Nanobody substitutions against a DUF2249 domain from Myxococcia

A tryptophan on a β-strand marks the site studied here, on a DUF2249 domain-containing protein from Myxococcia. Neighbouring strands and a nearby helix complete the surface presented to the binder, a nanobody. All structures were modelled, and every outcome was judged from a computed interface rather than an experiment.

Target sequence: MELDIRIVPPREKHPAIFRTFDALGAGEAFTLINDHDPFPLRRQFEATRPGQFQWTYVEVGPVVWRVLIAKSAA

Starting nanobody: QVQLQESGGGLVQAGGSLRLSCAASGGTFSINIMGWFRQAPGKEREFVAASFWRVGFTYYADSVRGRFTISRDNAKNTVYLEMNSLKPEDTAVYYCAATTSPYIRSLSAESFDFWGQGTQVTVSS

The two are predicted to dock like this:
Amino acid sequence: MELDIRIVPPREKHPAIFRTFDALGAGEAFTLINDHDPFPLRRQFEATRPGQFQWTYVEVGPVVWRVLIAKSAA
Amino acid sequence: QVQLQESGGGLVQAGGSLRLSCAASGGTFSINIMGWFRQAPGKEREFVAASFWRVGFTYYADSVRGRFTISRDNAKNTVYLEMNSLKPEDTAVYYCAATTSPYIRSLSAESFDFWGQGTQVTVSS
């Protein structure tokens, strides 16, 4: 499952990302697609959902970033 | 600690197929990603394919996508690399690798903590 936030209006990006993550079951994942490094978003995941996610850069720019974001299995 | 053992390398003609195996033992509950790298003479190790053990996701380097398939046998803690339509440029030592980290900055050798001994794959024309 992919979530391409390059086409999402700025104020809707974070709500869409966190809704997608929160709707995942344990062990499920989505690929976030962005036009820049989503490092600030990773910091928000660390702050609000510590220990609950996995984060893997599968494509690292410079034009397209793809990050696999997984909900940890319970 | 995680230990990895590869098998299945050898000599094969161009256009042929080969299947590599990598069995994991010791601390396997902690494995997050297990996959394959390769190193041709005079080159750095390059990513080939990865199996994400905690989710149903696989990822491939562009150079092998559509020709190679990574799969896993959950009961045996083993990953396989099925290599089809082999080319001379696939000639390399193939390494199995694993990481337990939930946070990976890139699919590069630096992100993997545990390595097998390597198995030679030679593709002749």

Residues are numbered sequentially along each chain, without an antibody numbering scheme. In the starting model, binder CDR3 paired with the target strand through backbone hydrogen bonds, from P102 to target W55 and from I104 to target W55 and Y57. Binder R105 lay near the similarly charged target R42. CDR2 covered the sheet around target T56, V58 and L68, while N32 of CDR1 hydrogen-bonded to target Q54. All substitutions below were in the binder.

1. F52W with R54N, both in CDR2, was predicted to improve binding. W52 kept the phenylalanine's contacts with target T56 and L68, reached V58 and hydrogen-bonded to T56, as an indole NH can. R54 had rested against target Q54, whereas N54 only grazed G27. The tryptophan was the likelier contributor, but this variant could not separate the two. Both entered the running best.

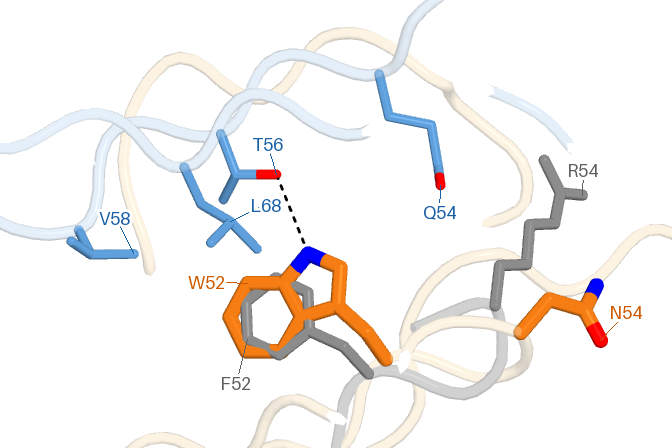
F52W and R54N near target Q54, T56, V58 and L68, with old side chains gray, new ones orange and target residues blue. In every panel, a dashed line is a polar contact in that particular model; a bond that most other predictions lack is treated as absent in the text.

2. R105I in CDR3 weakened predicted binding and was dropped. The arginine had lightly touched target D37, Y57 and V60; isoleucine brushed R42, Y57 and V60. Binder V55 also lost contact with target G27, and binder Y103 with target R42. Any relief of repulsion from R42 may have been outweighed by losing a positive charge near the acidic D37.

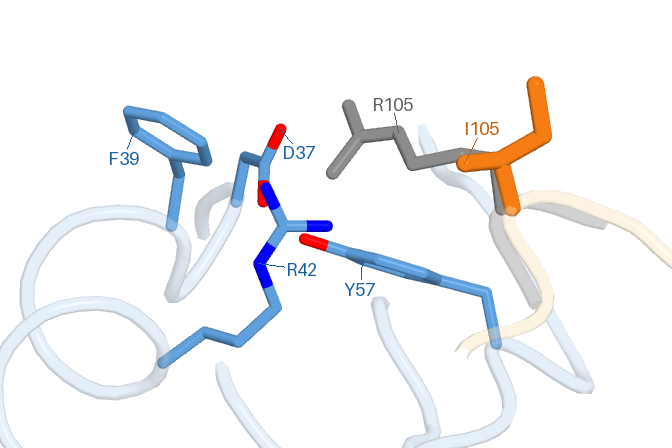
R105I beside target D37, F39, R42 and Y57.

3. I104F with L107W was predicted to impair binding severely. In CDR3, I104 had paired with the target strand and lain against T56, while L107 covered target V58. The variant could not be placed reliably on the target. Crowding by the larger rings was plausible, though neither could be blamed individually, and both were discarded.

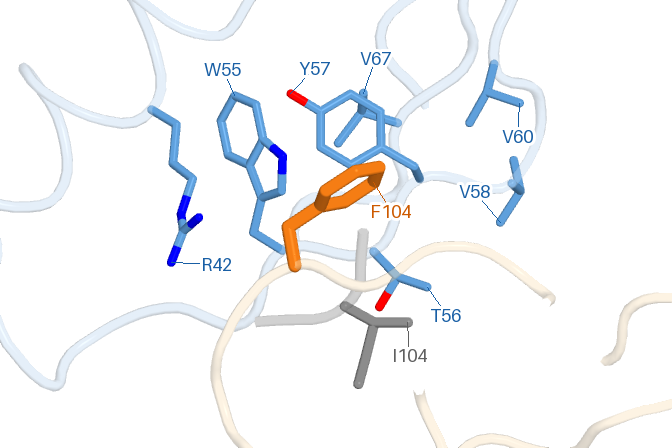
I104F, laid onto the earlier design's pose, with target R42, W55, T56, Y57, V58, V60 and V67.

4. Y103G made the modelled interface deteriorate sharply and was rejected. The tyrosine had lain against target R42 and W55, and without it no dependable binding arrangement emerged. Glycine removed a ring suited to both arginine and tryptophan neighbours, and probably loosened the CDR3 backbone where it paired with the target.

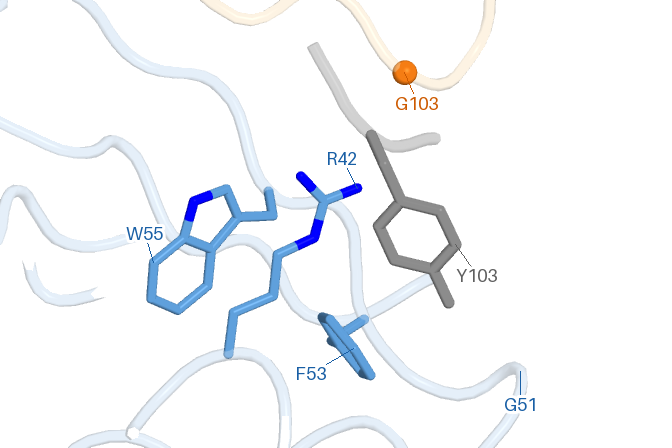
Y103G with target R42, G51, F53 and W55.

5. I33D in CDR1 was predicted to be very harmful and was not kept. I33 had only skimmed target T56, yet the aspartate variant had no well-defined position on the target. So light a contact did not explain the loss; the charge may have been poorly solvated there or disturbed the nanobody's own loop packing.

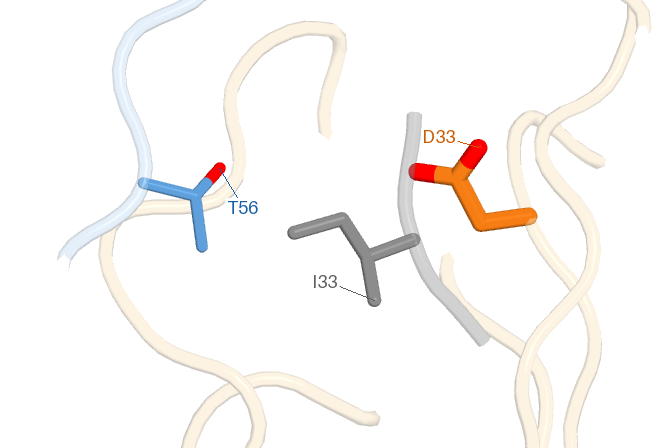
I33D next to target T56.

6. P102R in CDR3 strengthened predicted binding. Arginine preserved the proline's backbone hydrogen bond to target W55, while also lying along Q54 and hydrogen-bonding to S72 and the backbone of G51. A long side chain with a polar tip apparently reached surface that proline could not. R102 joined the running best.

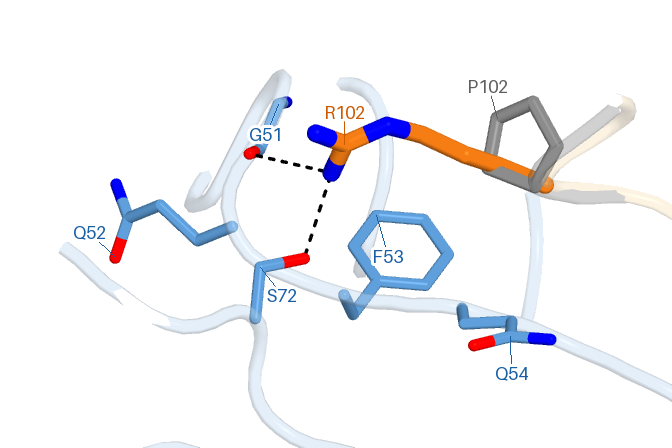
P102R among target G51, Q52, F53, Q54 and S72.

7. With S106L, predicted binding was much weaker, and serine stayed. This CDR3 residue had made only glancing contact with target Y57 and V60, but the leucine variant could not be docked with confidence. The position may have had too little room, or serine may have supported the loop's shape.

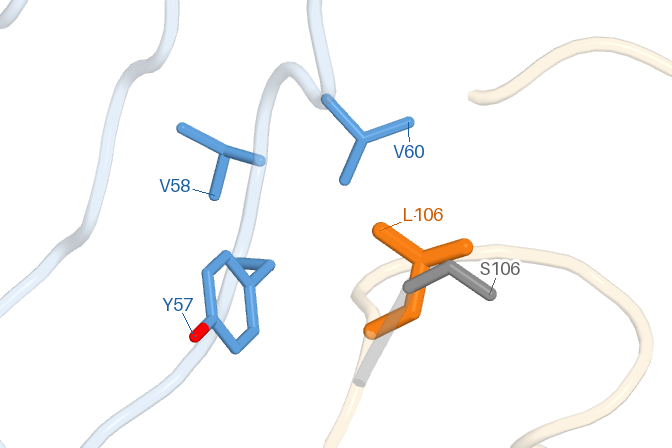
S106L near target Y57, V58 and V60.

8. N32F with R105I was predicted to impair binding, and neither was retained. In CDR1, F32 leaned on target Q54 as N32 had. R105 had been in light contact with target D37, F39, Y57 and V60, of which I105 kept only Y57 and V60. Since R105I had been unfavorable alone in variant 2, the effect of N32F remained unresolved.

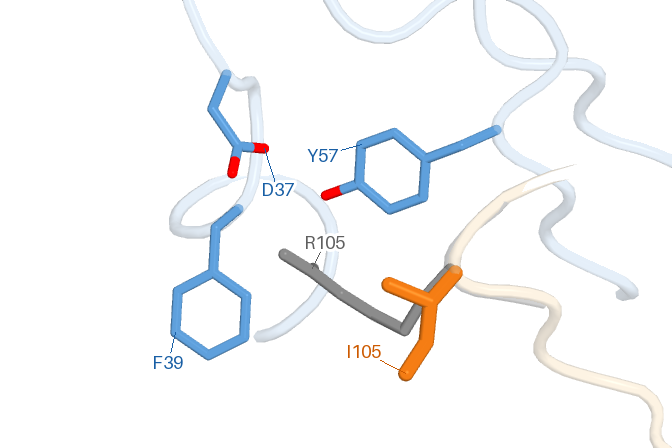
R105I with target D37, F39 and Y57.

9. V55N in CDR2 was predicted to be strongly harmful and was set aside. Both side chains sat against target G27. Elsewhere, binder N32 gained a hydrogen bond to target Q54, and binder R102 lost its bond to target S72. These small shifts hardly explained the large decline, though a polar amide may have suited the patch around target G27, A29 and A70 poorly.

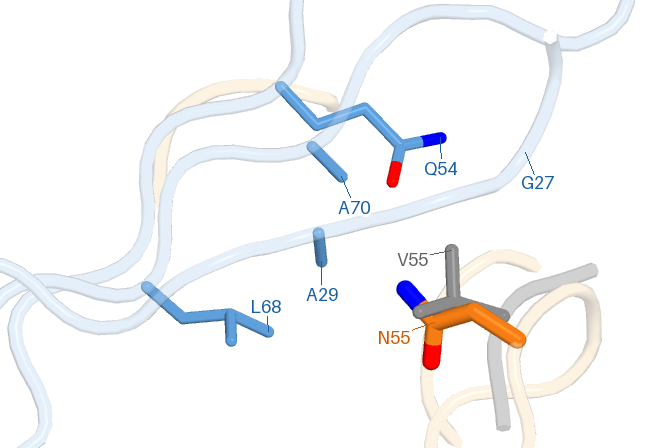
V55N with target G27, A29, Q54, L68 and A70.

10. W52F with I104V improved the modelled interface, and both were carried forward. F52 kept contact with target T56 and L68 but gave up V58 and the hydrogen bond to T56. V104 reproduced the isoleucine's backbone bonds to target W55 and Y57 and its contact with T56. The contacts did not account for the gain, although the smaller valine might have fitted more easily.

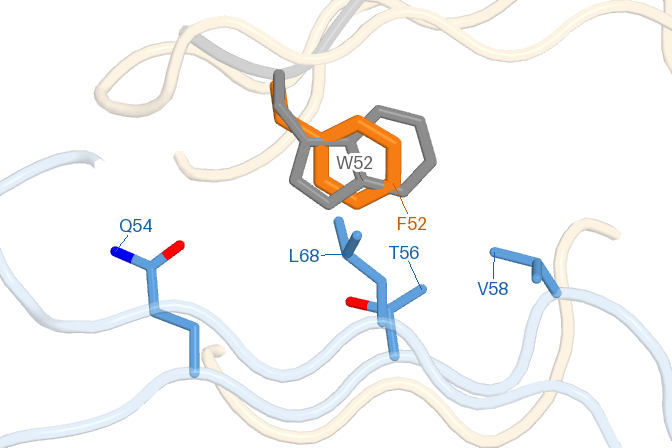
W52F with target Q54, T56, V58 and L68.

11. F57H with Y59L, both in CDR2, gave weaker predicted binding and was not adopted. H57 still met target L68, and L59 still met target V58. The original, larger aromatic rings perhaps covered these nonpolar residues better, but the loss could not be assigned to either substitution.

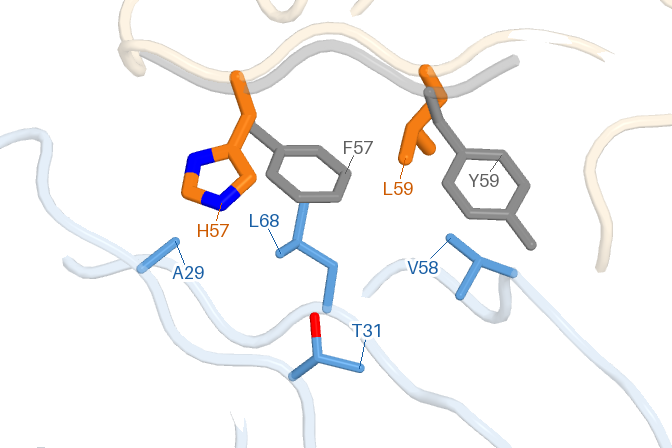
F57H and Y59L over target A29, T31, V58 and L68.

12. V104M was predicted to impair binding greatly, so valine remained. Methionine kept the backbone bonds to target W55 and Y57 and the contact with T56, but binder R102 lost contact with target Q54. Valine and isoleucine are β-branched and favor strand conformations, so the longer, flexible methionine may have supported the pairing less well.

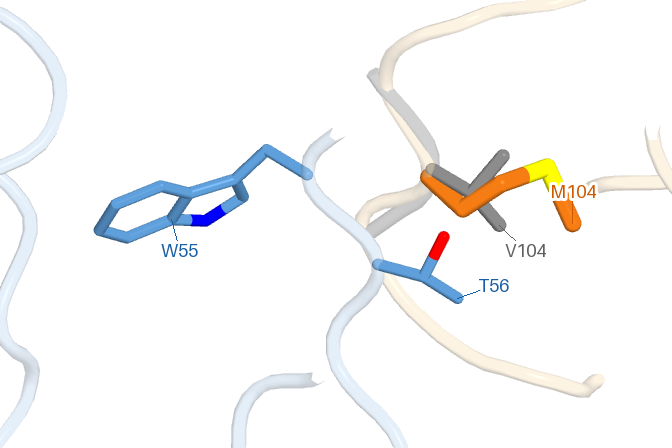
V104M beside target W55 and T56.

13. L107W, this time alone, caused a severe deterioration of the modelled interface and was discarded. Leucine had rested on target V58; with tryptophan, the nanobody's placement became uncertain, suggesting insufficient room for an indole. This substitution could have sufficed for the loss in variant 3, leaving the effect of I104F unknown.

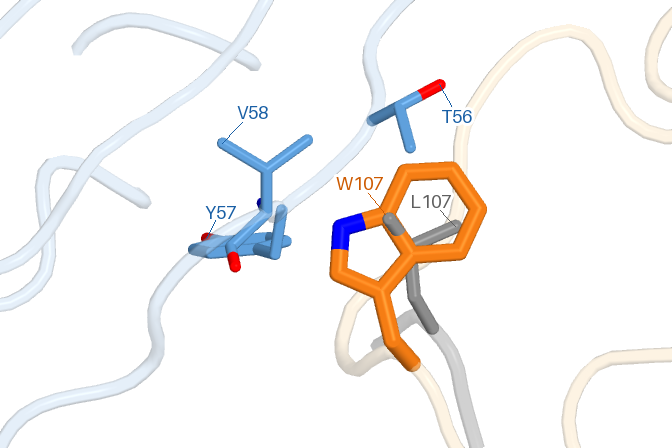
L107W, laid onto the earlier design's pose, with target T56, Y57 and V58.

14. R105Y was predicted to be harmful, and arginine was kept. R105 had merely brushed target Y57 and V60, whereas tyrosine settled against R42 and Y57. Closer packing thus brought no benefit. Both neutral replacements tried here were unfavorable, consistent with a role for the positive charge, although no salt bridge was seen.

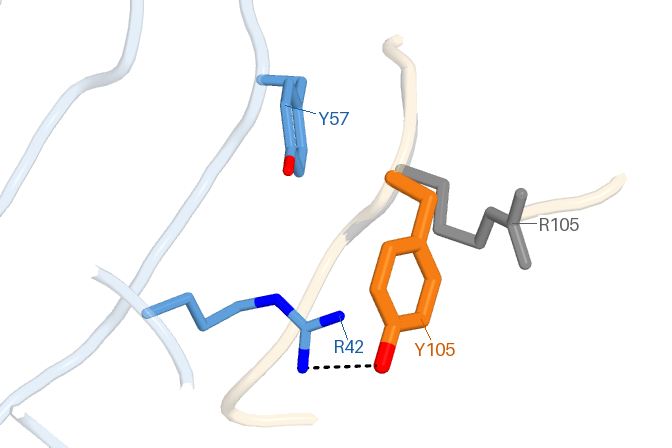
R105Y near target R42 and Y57.

15. F57K made predicted binding far weaker and was rejected. The phenylalanine had covered target L68, and the lysine variant yielded no trustworthy model of the complex. A flexible, charged chain was presumably a poor partner for leucine, in keeping with the decline when the polar histidine was tried here alongside Y59L.

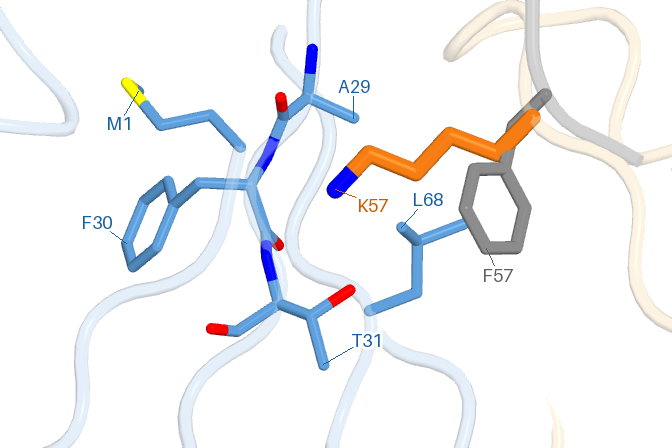
F57K, laid onto the earlier design's pose, with target M1, A29, F30, T31 and L68.

16. F52W, now on its own, was predicted to be helpful and entered the running best. Tryptophan restored the hydrogen bond to target T56 and the contact with V58, while still covering T56 and L68. This isolated its benefit and implied that the gain in variant 10 had come from I104V, despite the accompanying W52F.

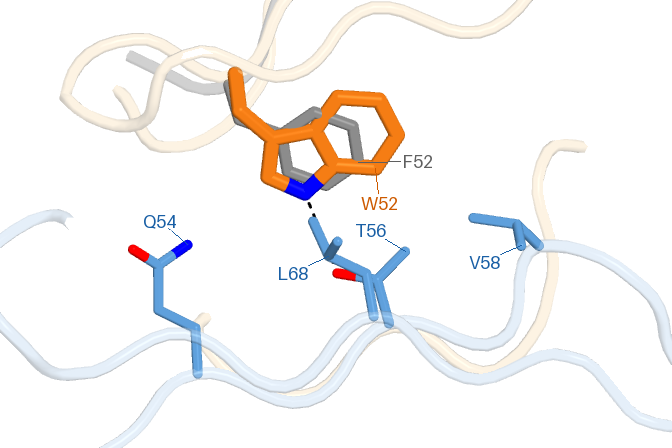
F52W with target Q54, T56, V58 and L68.

Variant 16 was the best overall, carrying F52W, R54N, P102R and I104V. Its interface was modelled with confidence, and its predicted binding was far stronger than that of the starting nanobody.

Final nanobody: QVQLQESGGGLVQAGGSLRLSCAASGGTFSINIMGWFRQAPGKEREFVAASWWNVGFTYYADSVRGRFTISRDNAKNTVYLEMNSLKPEDTAVYYCAATTSRYVRSLSAESFDFWGQGTQVTVSS

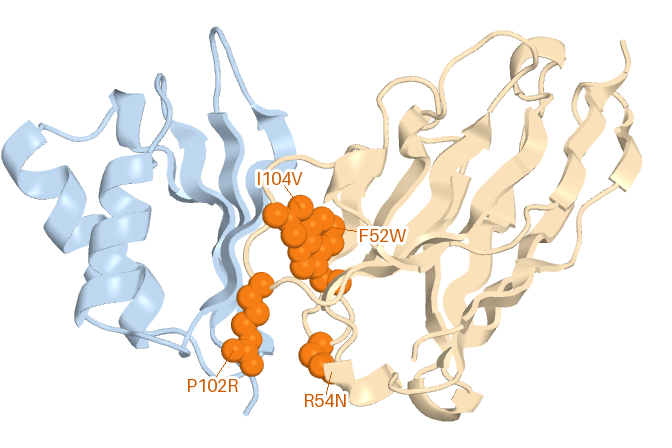
The final complex, with the target pale blue, the binder pale orange and side chains that differ from the start as orange spheres.

The predictions favored a binder whose CDR3 paired with the target backbone at W55 and Y57. At binder position 104 they preferred a compact β-branched residue, ideally valine, and at 103 a tyrosine against target R42, W55 and Y57. Arginine was favored at 102, where it lay along target Q54, although its hydrogen bonds to G51 and S72 were absent from the final model. Arginine was also preferred at 105, despite the nearby target R42.

Across the sheet, the models favored largely nonpolar coverage: binder W52 over target T56, V58 and L68, with a hydrogen bond to T56; F57 on target L68; Y59 and L107 on target V58; and V55 near target A70. The separate contributions of binder N32, N54 and Y59 were not established. The predictions argued against charge at binder positions 33 and 57, a polar amide at 55, glycine at 103, and longer or bulkier side chains at 104, 106 and 107.